# Designing a helical minibinder against alanine racemase

A tryptophan in a loop of alanine racemase is the landmark of this binding site. Nearby, phenylalanines and valines form a hydrophobic surface bordered by polar side chains and backbone groups.

Target sequence: MSAVGTKNSICSRHGGFPPRPSSEGEALVKVNGVPVLVDGNVFPDHTDSNSTHNGTAISTRPWFTVNGKALCCVDDPVSCGSVVVSGDATFKVS

The starting binder has 85 residues and meets the target with its first and third helices.

Starting sequence: MKELYNAISQELLKKAKEYKKSKKSSKEIKKEIRKTIYKILKKFYKKNYKDYKKISKKEFKKMIKEFEKHAEQAWAFLIHSVKQQ

Folding the sequences together gives this model.
């Protein structure tokens, strides 16, 4: 069971790149007033003092979609190498 | 499979919006969700499998149960979502 991801979900650190929140969510479905995080939603640039890159959420749960984009949850990967580490713990899915 | 998941997800959201406007019990809604999953699965199988009618009753029931499990989890936050809007 993993918490549903949301806009402003925090990613993990990877290497020297610090955690940062997602800047996007899918407003069609909200949990506690916050849009859910879906496949392709952006995590903005973070830097390790040598390089800078962004990332996108990658869903591992294809069974539920919003506007054709699959829901992301805690522990789902981010394309840059981070993982989603926060979400709305009120709602958990398998 | 994406088309199947999209169809079920869209229908679940539609049902959540309808439920917000109704006095239906949790039991009645669960039955409607199961009926909806059955219809969508049957249509998907007919479109994508040449020998659909050879799928055993037992196998089809297993598929419905798996989608019903996921649908119940999604229902919790979908109902919350529509009440917030």
């Amino acid at each position: 069971m993993s918490a549903v991801g949301t806009k402003n979900s925090i990613c993990s650190r990877h290497g020297g790149f610090p955690p940062r929140p997602s800047s996007e969510g899918e407003a069609l479905v909200k949990v506690n007033g916050v849009p859910v995080l879906v496949d392709g939603n952006v995590f903005p640039d973070h830097t390790d003092s040598n390089s800078t890159h962004n990332g996108t959420a990658i869903s591992t749960r294809p069974w539920f979609t919003v506007n054709g984009k699959a829901l992301c949850c805690v522990d789902d990967p981010v394309s840059c190498g981070s993982v989603v580490v926060s979400g709305d713990a009120t709602f958990k899915v398998s | 499979m994406k088309e199947l998941y999209n169809a079920i997800s869209q229908e679940l959201l539609k049902k959540a919006k309808e439920y917000k406007k109704s006095k239906k019990s949790s039991k009645e809604i669960k039955k409607e969700i199961r009926k909806t999953i059955y219809k969508i699965l049957k249509k998907f199988y007919k479109k994508n499998y040449k020998d659909y009618k050879k799928i055993s009753k037992k196998e089809f029931k297993k598929m419905i149960k798996e989608f019903e499990k996921h649908a119940e989890q999604a229902w919790a936050f979908l109902i919350h979502s529509v009440k917030q809007q």

All structures and binding effects described here are computed, not measured in a laboratory. Each candidate applies its edits to the reference, the best binder so far.

## Candidate 1

Does S9N/Q73E/F77L/L78F compromise predicted binding?

Result: It doesn't; it strengthens it, and this candidate becomes the reference. On helix 3, the smaller L77 keeps target V29, F64 and F91 but gives up V4, V31, L71 and V93, while binder F78 trades target F64 for V66. Binder N9 hydrogen bonds to the side chain of target T65 instead of its backbone, and binder E73 preserves the bonds to target S94. Moving the aromatic ring one position along may improve the fit, but no edit is tested alone.

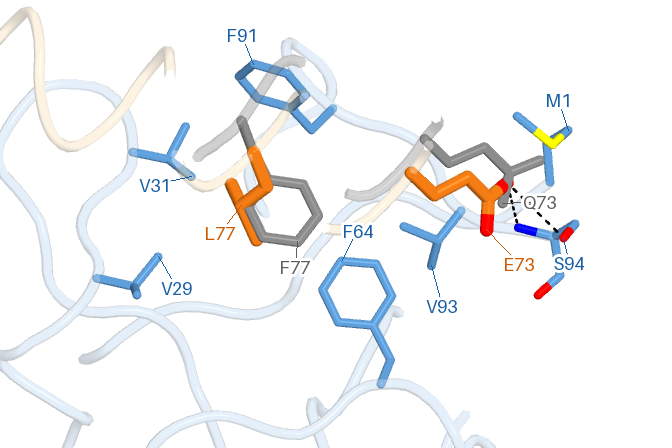
F77L and Q73E near target F64, F91 and S94, with old side chains gray, new ones orange and target residues blue. Each close-up shows one of several predicted models, with close polar atoms joined by dashes; some don't hold up in repeat predictions, and the text doesn't count them.

## Candidate 2

Is N6Y/E73R/L77Y/S81E expected to bring a gain in affinity?

Result: No, predicted affinity falls sharply, and the reference stays. The candidate has no reliable bound arrangement, so its contacts are unknown. In the reference, binder N6, E73 and S81 hydrogen bond to target T65, S94 and K30, respectively. Larger replacements may disrupt those bonds, while Y77 would bring a hydroxyl to a hydrophobic surface.

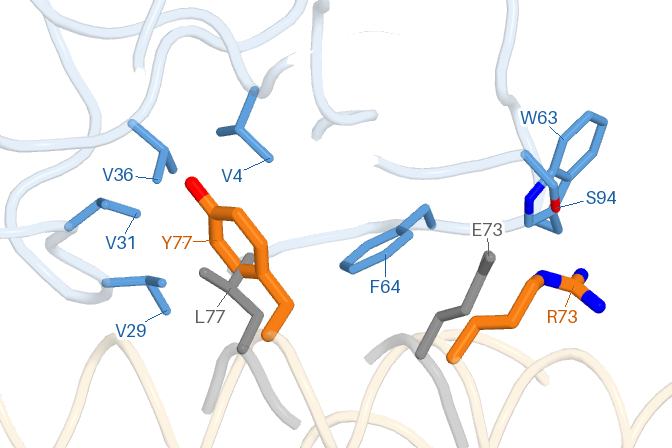
L77Y and E73R laid onto the reference pose, near target V29, W63, F64 and S94.

## Candidate 3

Does the E73K/L77Q/H80S variant enhance modelled binding?

Result: No, it greatly reduces it, and the edits are dropped. No dependable complex emerges. Polar glutamine probably suits target V29, F64 and F91 less well than leucine does, and serine may be too short to replace binder H80 against target V31 and F91. E73K also reverses the charge beside target S94.

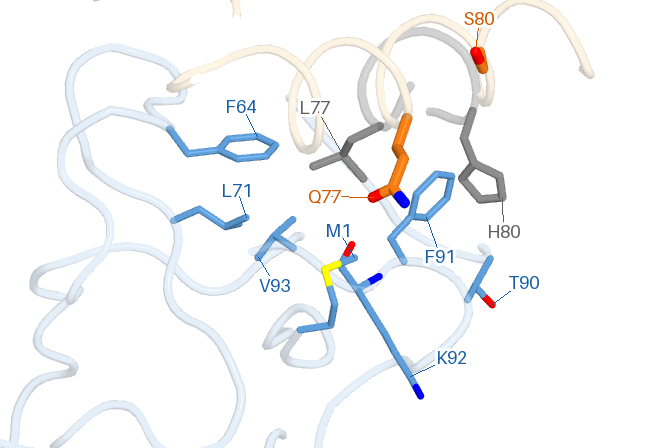
L77Q and H80S laid onto the reference pose, near target F64, F91 and V93.

## Candidate 4

Does Y45R/H70R/I79F reduce the binder's predicted affinity?

Result: No, it leaves it about as it is, and the reference is retained. Binder R70 still rests against target W63 but lacks the histidine's hydrogen bond. Positions 45 and 79 make no lasting target contact before or after. Elsewhere, binder F78 gains target F64 while binder H80 loses target V31, so small gains and losses may cancel.

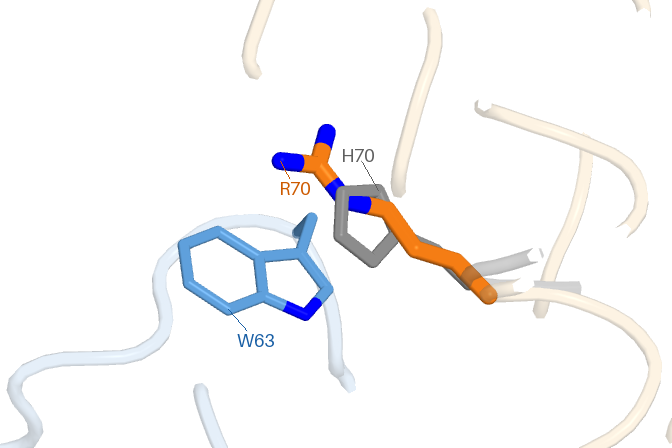
H70R beside target W63.

## Candidate 5

Does K2Q/Y5L/Q84T/Q85R weaken the computed interaction?

Result: Yes, it weakens it, so the reference stands. Binder Q2 gains a hydrogen bond to the backbone of target P62, and binder L5 still meets target W63. However, Q84T removes bonds to the backbone of target N32 and G33, and Q85R puts a positive charge near target K30. That repulsion may contribute to the setback.

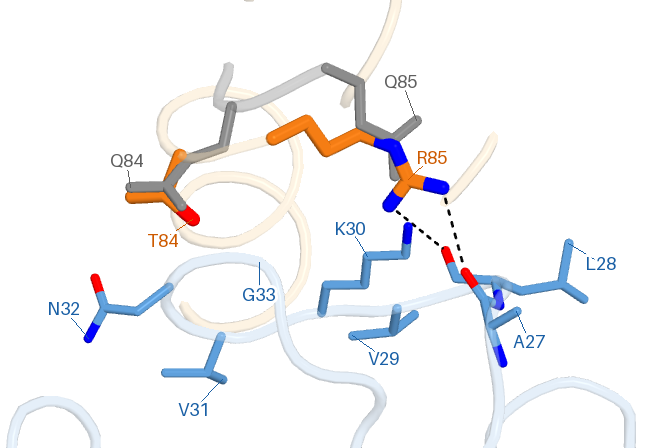
Q84T and Q85R near target K30, N32 and G33.

## Candidate 6

Relative to the reference, is Y5S/N6F/E73Q/A74V predicted to bind more tightly or more loosely?

Result: More loosely, and it is set aside. N6F exchanges a hydrogen bond to target T65 for contact with target G68. Binder S5, Q73 and V74 all touch target W63, but binder H70 loses its hydrogen bond to that tryptophan. The bonds to target S94 survive. The added packing seems a poor substitute for the lost polar contacts.

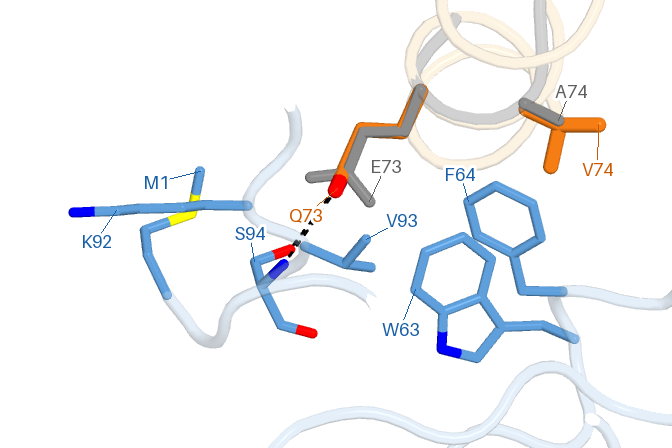
E73Q and A74V near target W63, F64 and S94.

## Candidate 7

Is predicted binding compromised by K2Q/Y5N/N9Y/L13R?

Result: Yes, severely, and the reference is unchanged. Binder Y9 lies against target W63 and F64 but loses the asparagine's hydrogen bonds to target T65 and the W63 backbone. Binder R13 meets target L28 instead of V29, and binder H70 no longer bonds to target W63. The edits at positions 2 and 5 change the contacts little. A bulky ring at position 9 plausibly spoils a close polar fit with the loop.

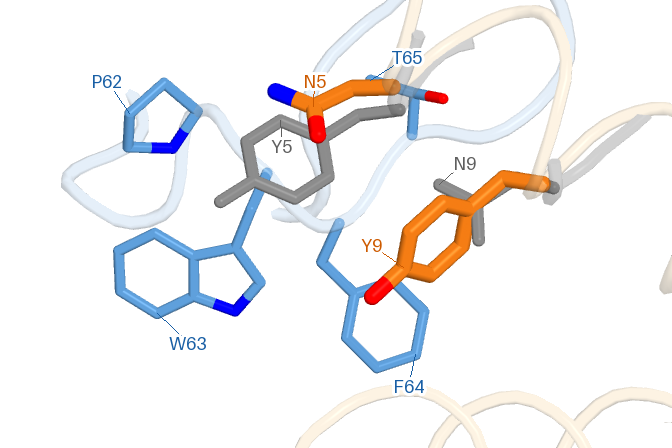
N9Y and Y5N near target P62, W63, F64 and T65.

## Candidate 8

Is N6R/L77F/F78M a gain-of-affinity combination in the predictions?

Result: No, expected affinity drops steeply, and the edits are discarded. The binder cannot be placed with confidence. N6R replaces a hydrogen-bond partner of target T65, and F78M removes the ring from target V29 and V66. Phenylalanine at binder position 77 packs extensively in the starting design, so its return is not an obvious sole cause.

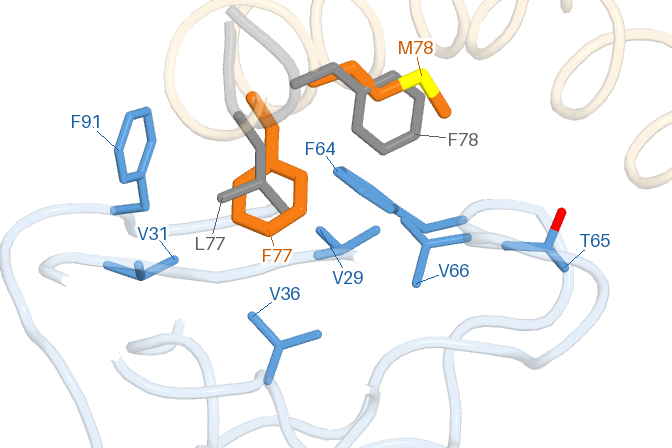
L77F and F78M near target V29, F64, V66 and F91.

## Candidate 9

Does the K15M/Y19F/E68Q/Q84N variant enhance computed binding?

Result: Yes, it enhances it, and these edits pass into the new reference. Binder positions 15, 19 and 68 have no persistent target contact in either form, and the shorter N84 loses the hydrogen bonds to the backbone of target N32 and G33. The contacts do not explain the gain; an effect on the binder's own fold is one possibility.

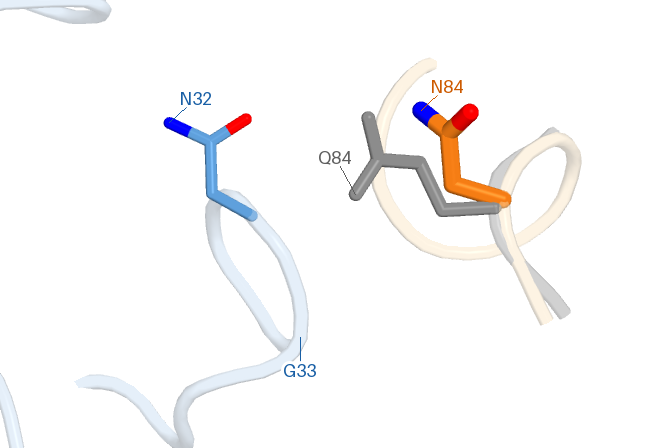
Q84N near target N32 and G33.

## Candidate 10

Does L13F/A74K/H80F/S81D reduce the expected affinity for the target?

Result: Yes, by a wide margin, so the reference holds. The bound position is uncertain, leaving only the old contacts as clues. Binder A74 sits against target F64, where a long, charged lysine probably fits badly. Binder S81 bonds to the backbone of target K30, and aspartate cannot donate a hydrogen bond as serine can. The new phenylalanines may add crowding.

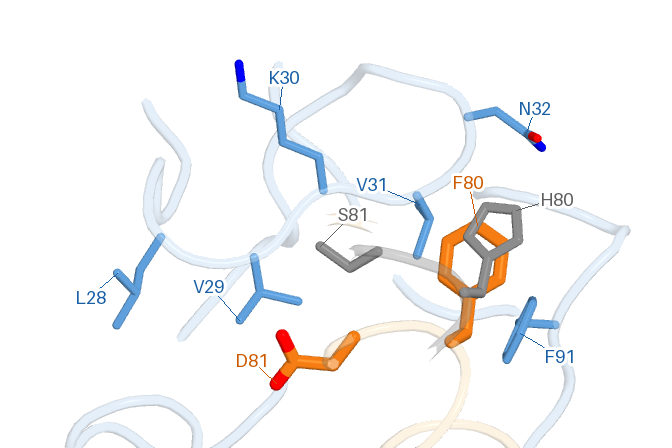
H80F and S81D near target V29, K30, N32 and F91.

## Candidate 11

Does I40L/F67Q/L77I weaken the modelled interaction?

Result: No, it tightens, and this candidate becomes the reference. Of the edited positions, only 77 steadily touches the target: isoleucine keeps target F64 and F91 and releases V29. Binder N9 and F78 gain target F64, and binder L13 gains target L28, although binder N6 loses its packing against target T65. Isoleucine's branching near the backbone may help the helices settle, but the other edits could also contribute.

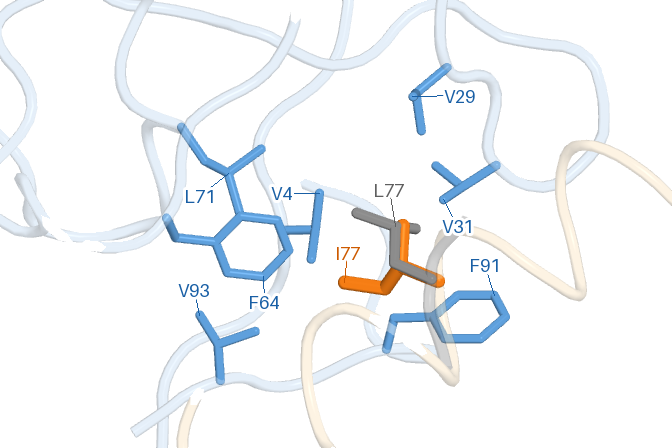
L77I among target V29, F64, F91 and V93.

## Candidate 12

Compared with the reference, is Y5W/N6H/N9V/S81I a tighter or a looser binder in the predictions?

Result: Far looser, and it is not kept. No trustworthy pose is available. Valine and isoleucine side chains cannot make the hydrogen bonds that link binder N9 to target W63 and T65, or binder S81 to target K30, which may explain the loss. The larger W5 and H6 could also disturb the binder's fit along the tryptophan loop.

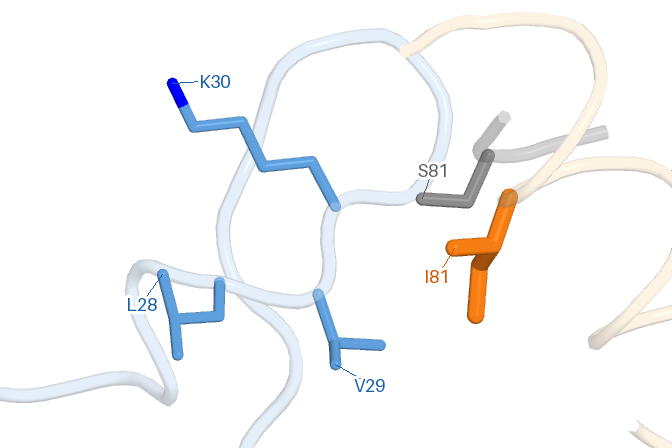
S81I near target L28, V29 and K30.

## Candidate 13

Does N9S/K69Q/H70M compromise computed binding?

Result: Yes, it does, and the reference remains. Binder S9 still hydrogen bonds to target W63 and T65, but lacks the asparagine's contact with target F64. Binder M70 touches target W63 without bonding to it, and binder F78 loses target V66. K69Q removes only a glancing contact with target S94. Asparagine at 9 and histidine at 70 may fit the loop more fully, though their effects are not separated.

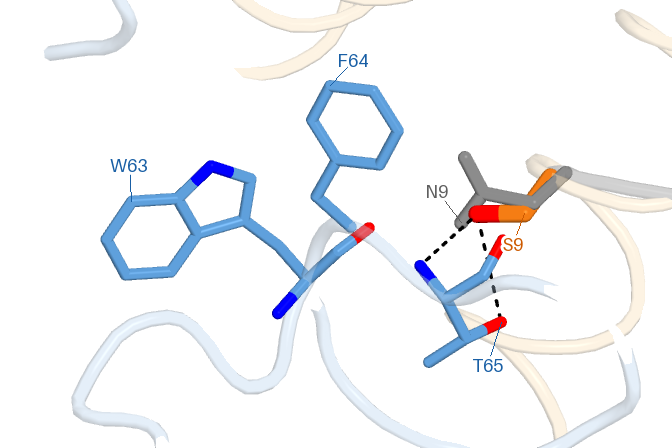
N9S near target W63, F64 and T65.

## Candidate 14

Is L13Y/E73L/H80F predicted to deliver a gain in affinity?

Result: No, modelled affinity is much lower, and the edits are left behind. E73L removes the hydrogen bonds to target S94. Binder F80 keeps target F91 but loses V31 and N32, including the backbone bond, while binder Y13 keeps target L28 but loses V29. Hydrophobic replacements appear to cost helix 3 its polar anchors.

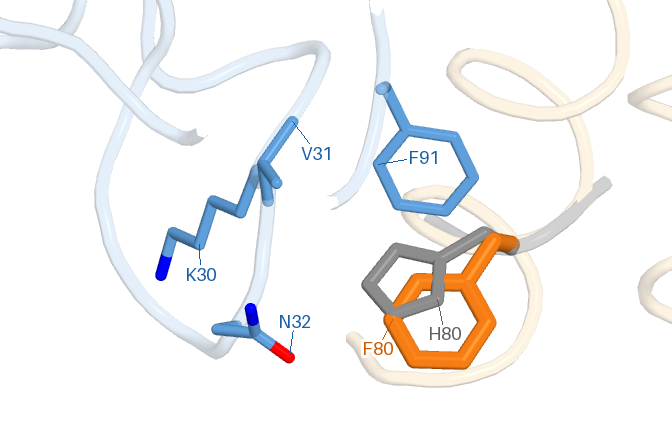
H80F near target V31, N32 and F91.

## Candidate 15

Does the Y5E/N9D/H70F/Q85M variant enhance predicted binding?

Result: No, it reduces it drastically, and the reference stays. The new contacts cannot be read reliably. Y5E removes the ring lying against target P62 and W63, while N9D and H70F remove hydrogen-bond donors facing the same loop. Negative charges there may be costly to shield from water. Binder position 85 only grazes the target in the reference.

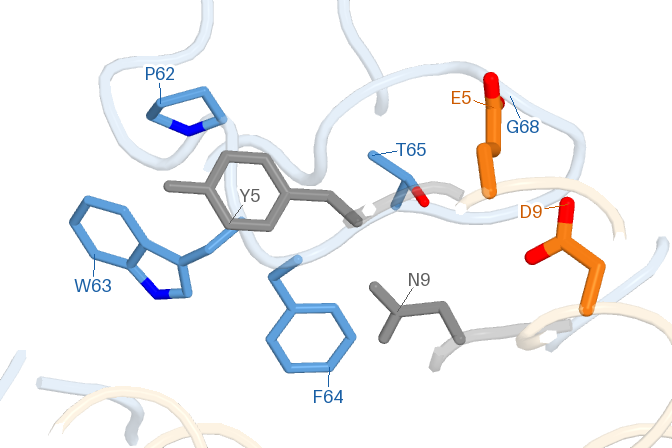
N9D and Y5E laid onto the reference pose, near target P62, W63 and T65.

## Candidate 16

Does E73L/A74Q/I77F/H80N lower the binder's computed affinity?

Result: Yes, greatly, and none of the edits is carried forward. The complex has no well-defined arrangement. Leucine cannot reproduce the bonds from binder E73 to target S94, and enlarging binder positions 74 and 77 together may crowd target F64. Asparagine also offers less surface than binder H80 to target V31 and F91.

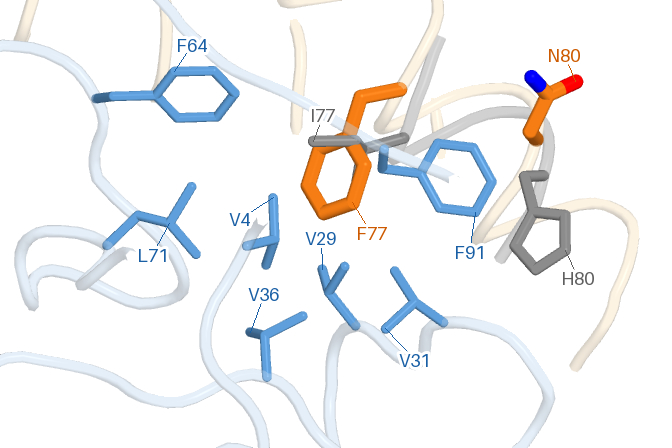
I77F and H80N near target V31, F64 and F91.

## Candidate 17

Does Y5H/L13I/A76L/I77Y weaken the predicted interaction?

Result: Yes, very substantially, so the reference is kept. Without a credible pose, the cause is uncertain. Tyrosine at binder position 77 adds bulk and a hydroxyl beside target F64 and F91, as in candidate 2. Binder A76 only brushes target F91, and leucine there might add crowding. Y5H and L13I also reshape the contact face of helix 1.

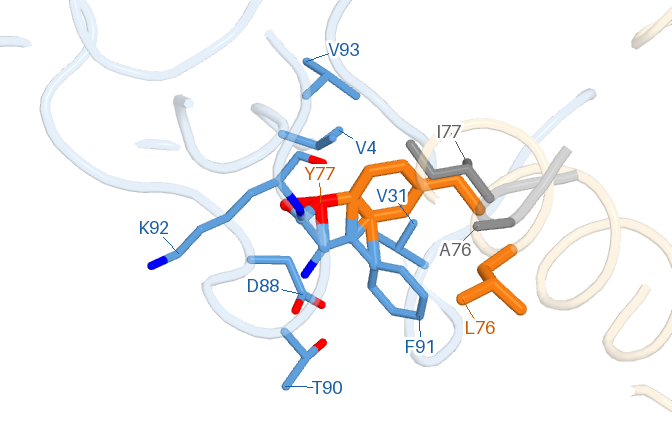
I77Y and A76L laid onto the reference pose, near target V31, F91 and V93.

## The final design and what the target wants

The best design is candidate 11, which also carries the edits of candidates 1 and 9. Its predicted binding is far better than that of the starting design.

Final sequence: MKELYNAINQELLKMAKEFKKSKKSSKEIKKEIRKTIYKLLKKFYKKNYKDYKKISKKEFKKMIKEQQKHAEEAWAIFIHSVKNQ

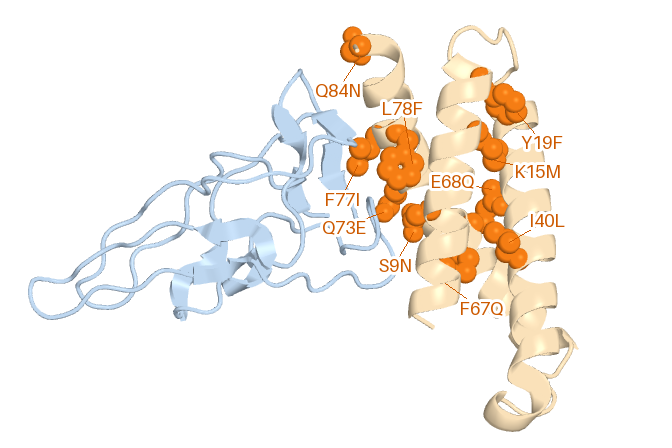
The final complex, with the target pale blue, the binder pale orange and side chains that differ from the start as orange spheres.

The predictions favor a hydrophobic center on binder helix 3: a small A74 against target F64, a branched aliphatic I77 against target F64 and F91, and an aromatic F78 against target V29, F64 and V66. On helix 1, Y5 covers target P62 and W63, while binder L13 meets target L28 and V29.

Around that center, they favor hydrogen-bonding side chains. Binder N6, N9 and H70 hold the target loop at W63 and T65, and binder E73 reaches target S94. Binder H80 and a small S81 bond to the target backbone at N32 and K30, respectively.

They disfavor tyrosine or glutamine at binder position 77, larger residues at 74 and 81, positive charge at 73, and hydrophobic replacements for the polar anchors. Because the edits come in groups, these preferences are inferences from combinations rather than rules established one residue at a time.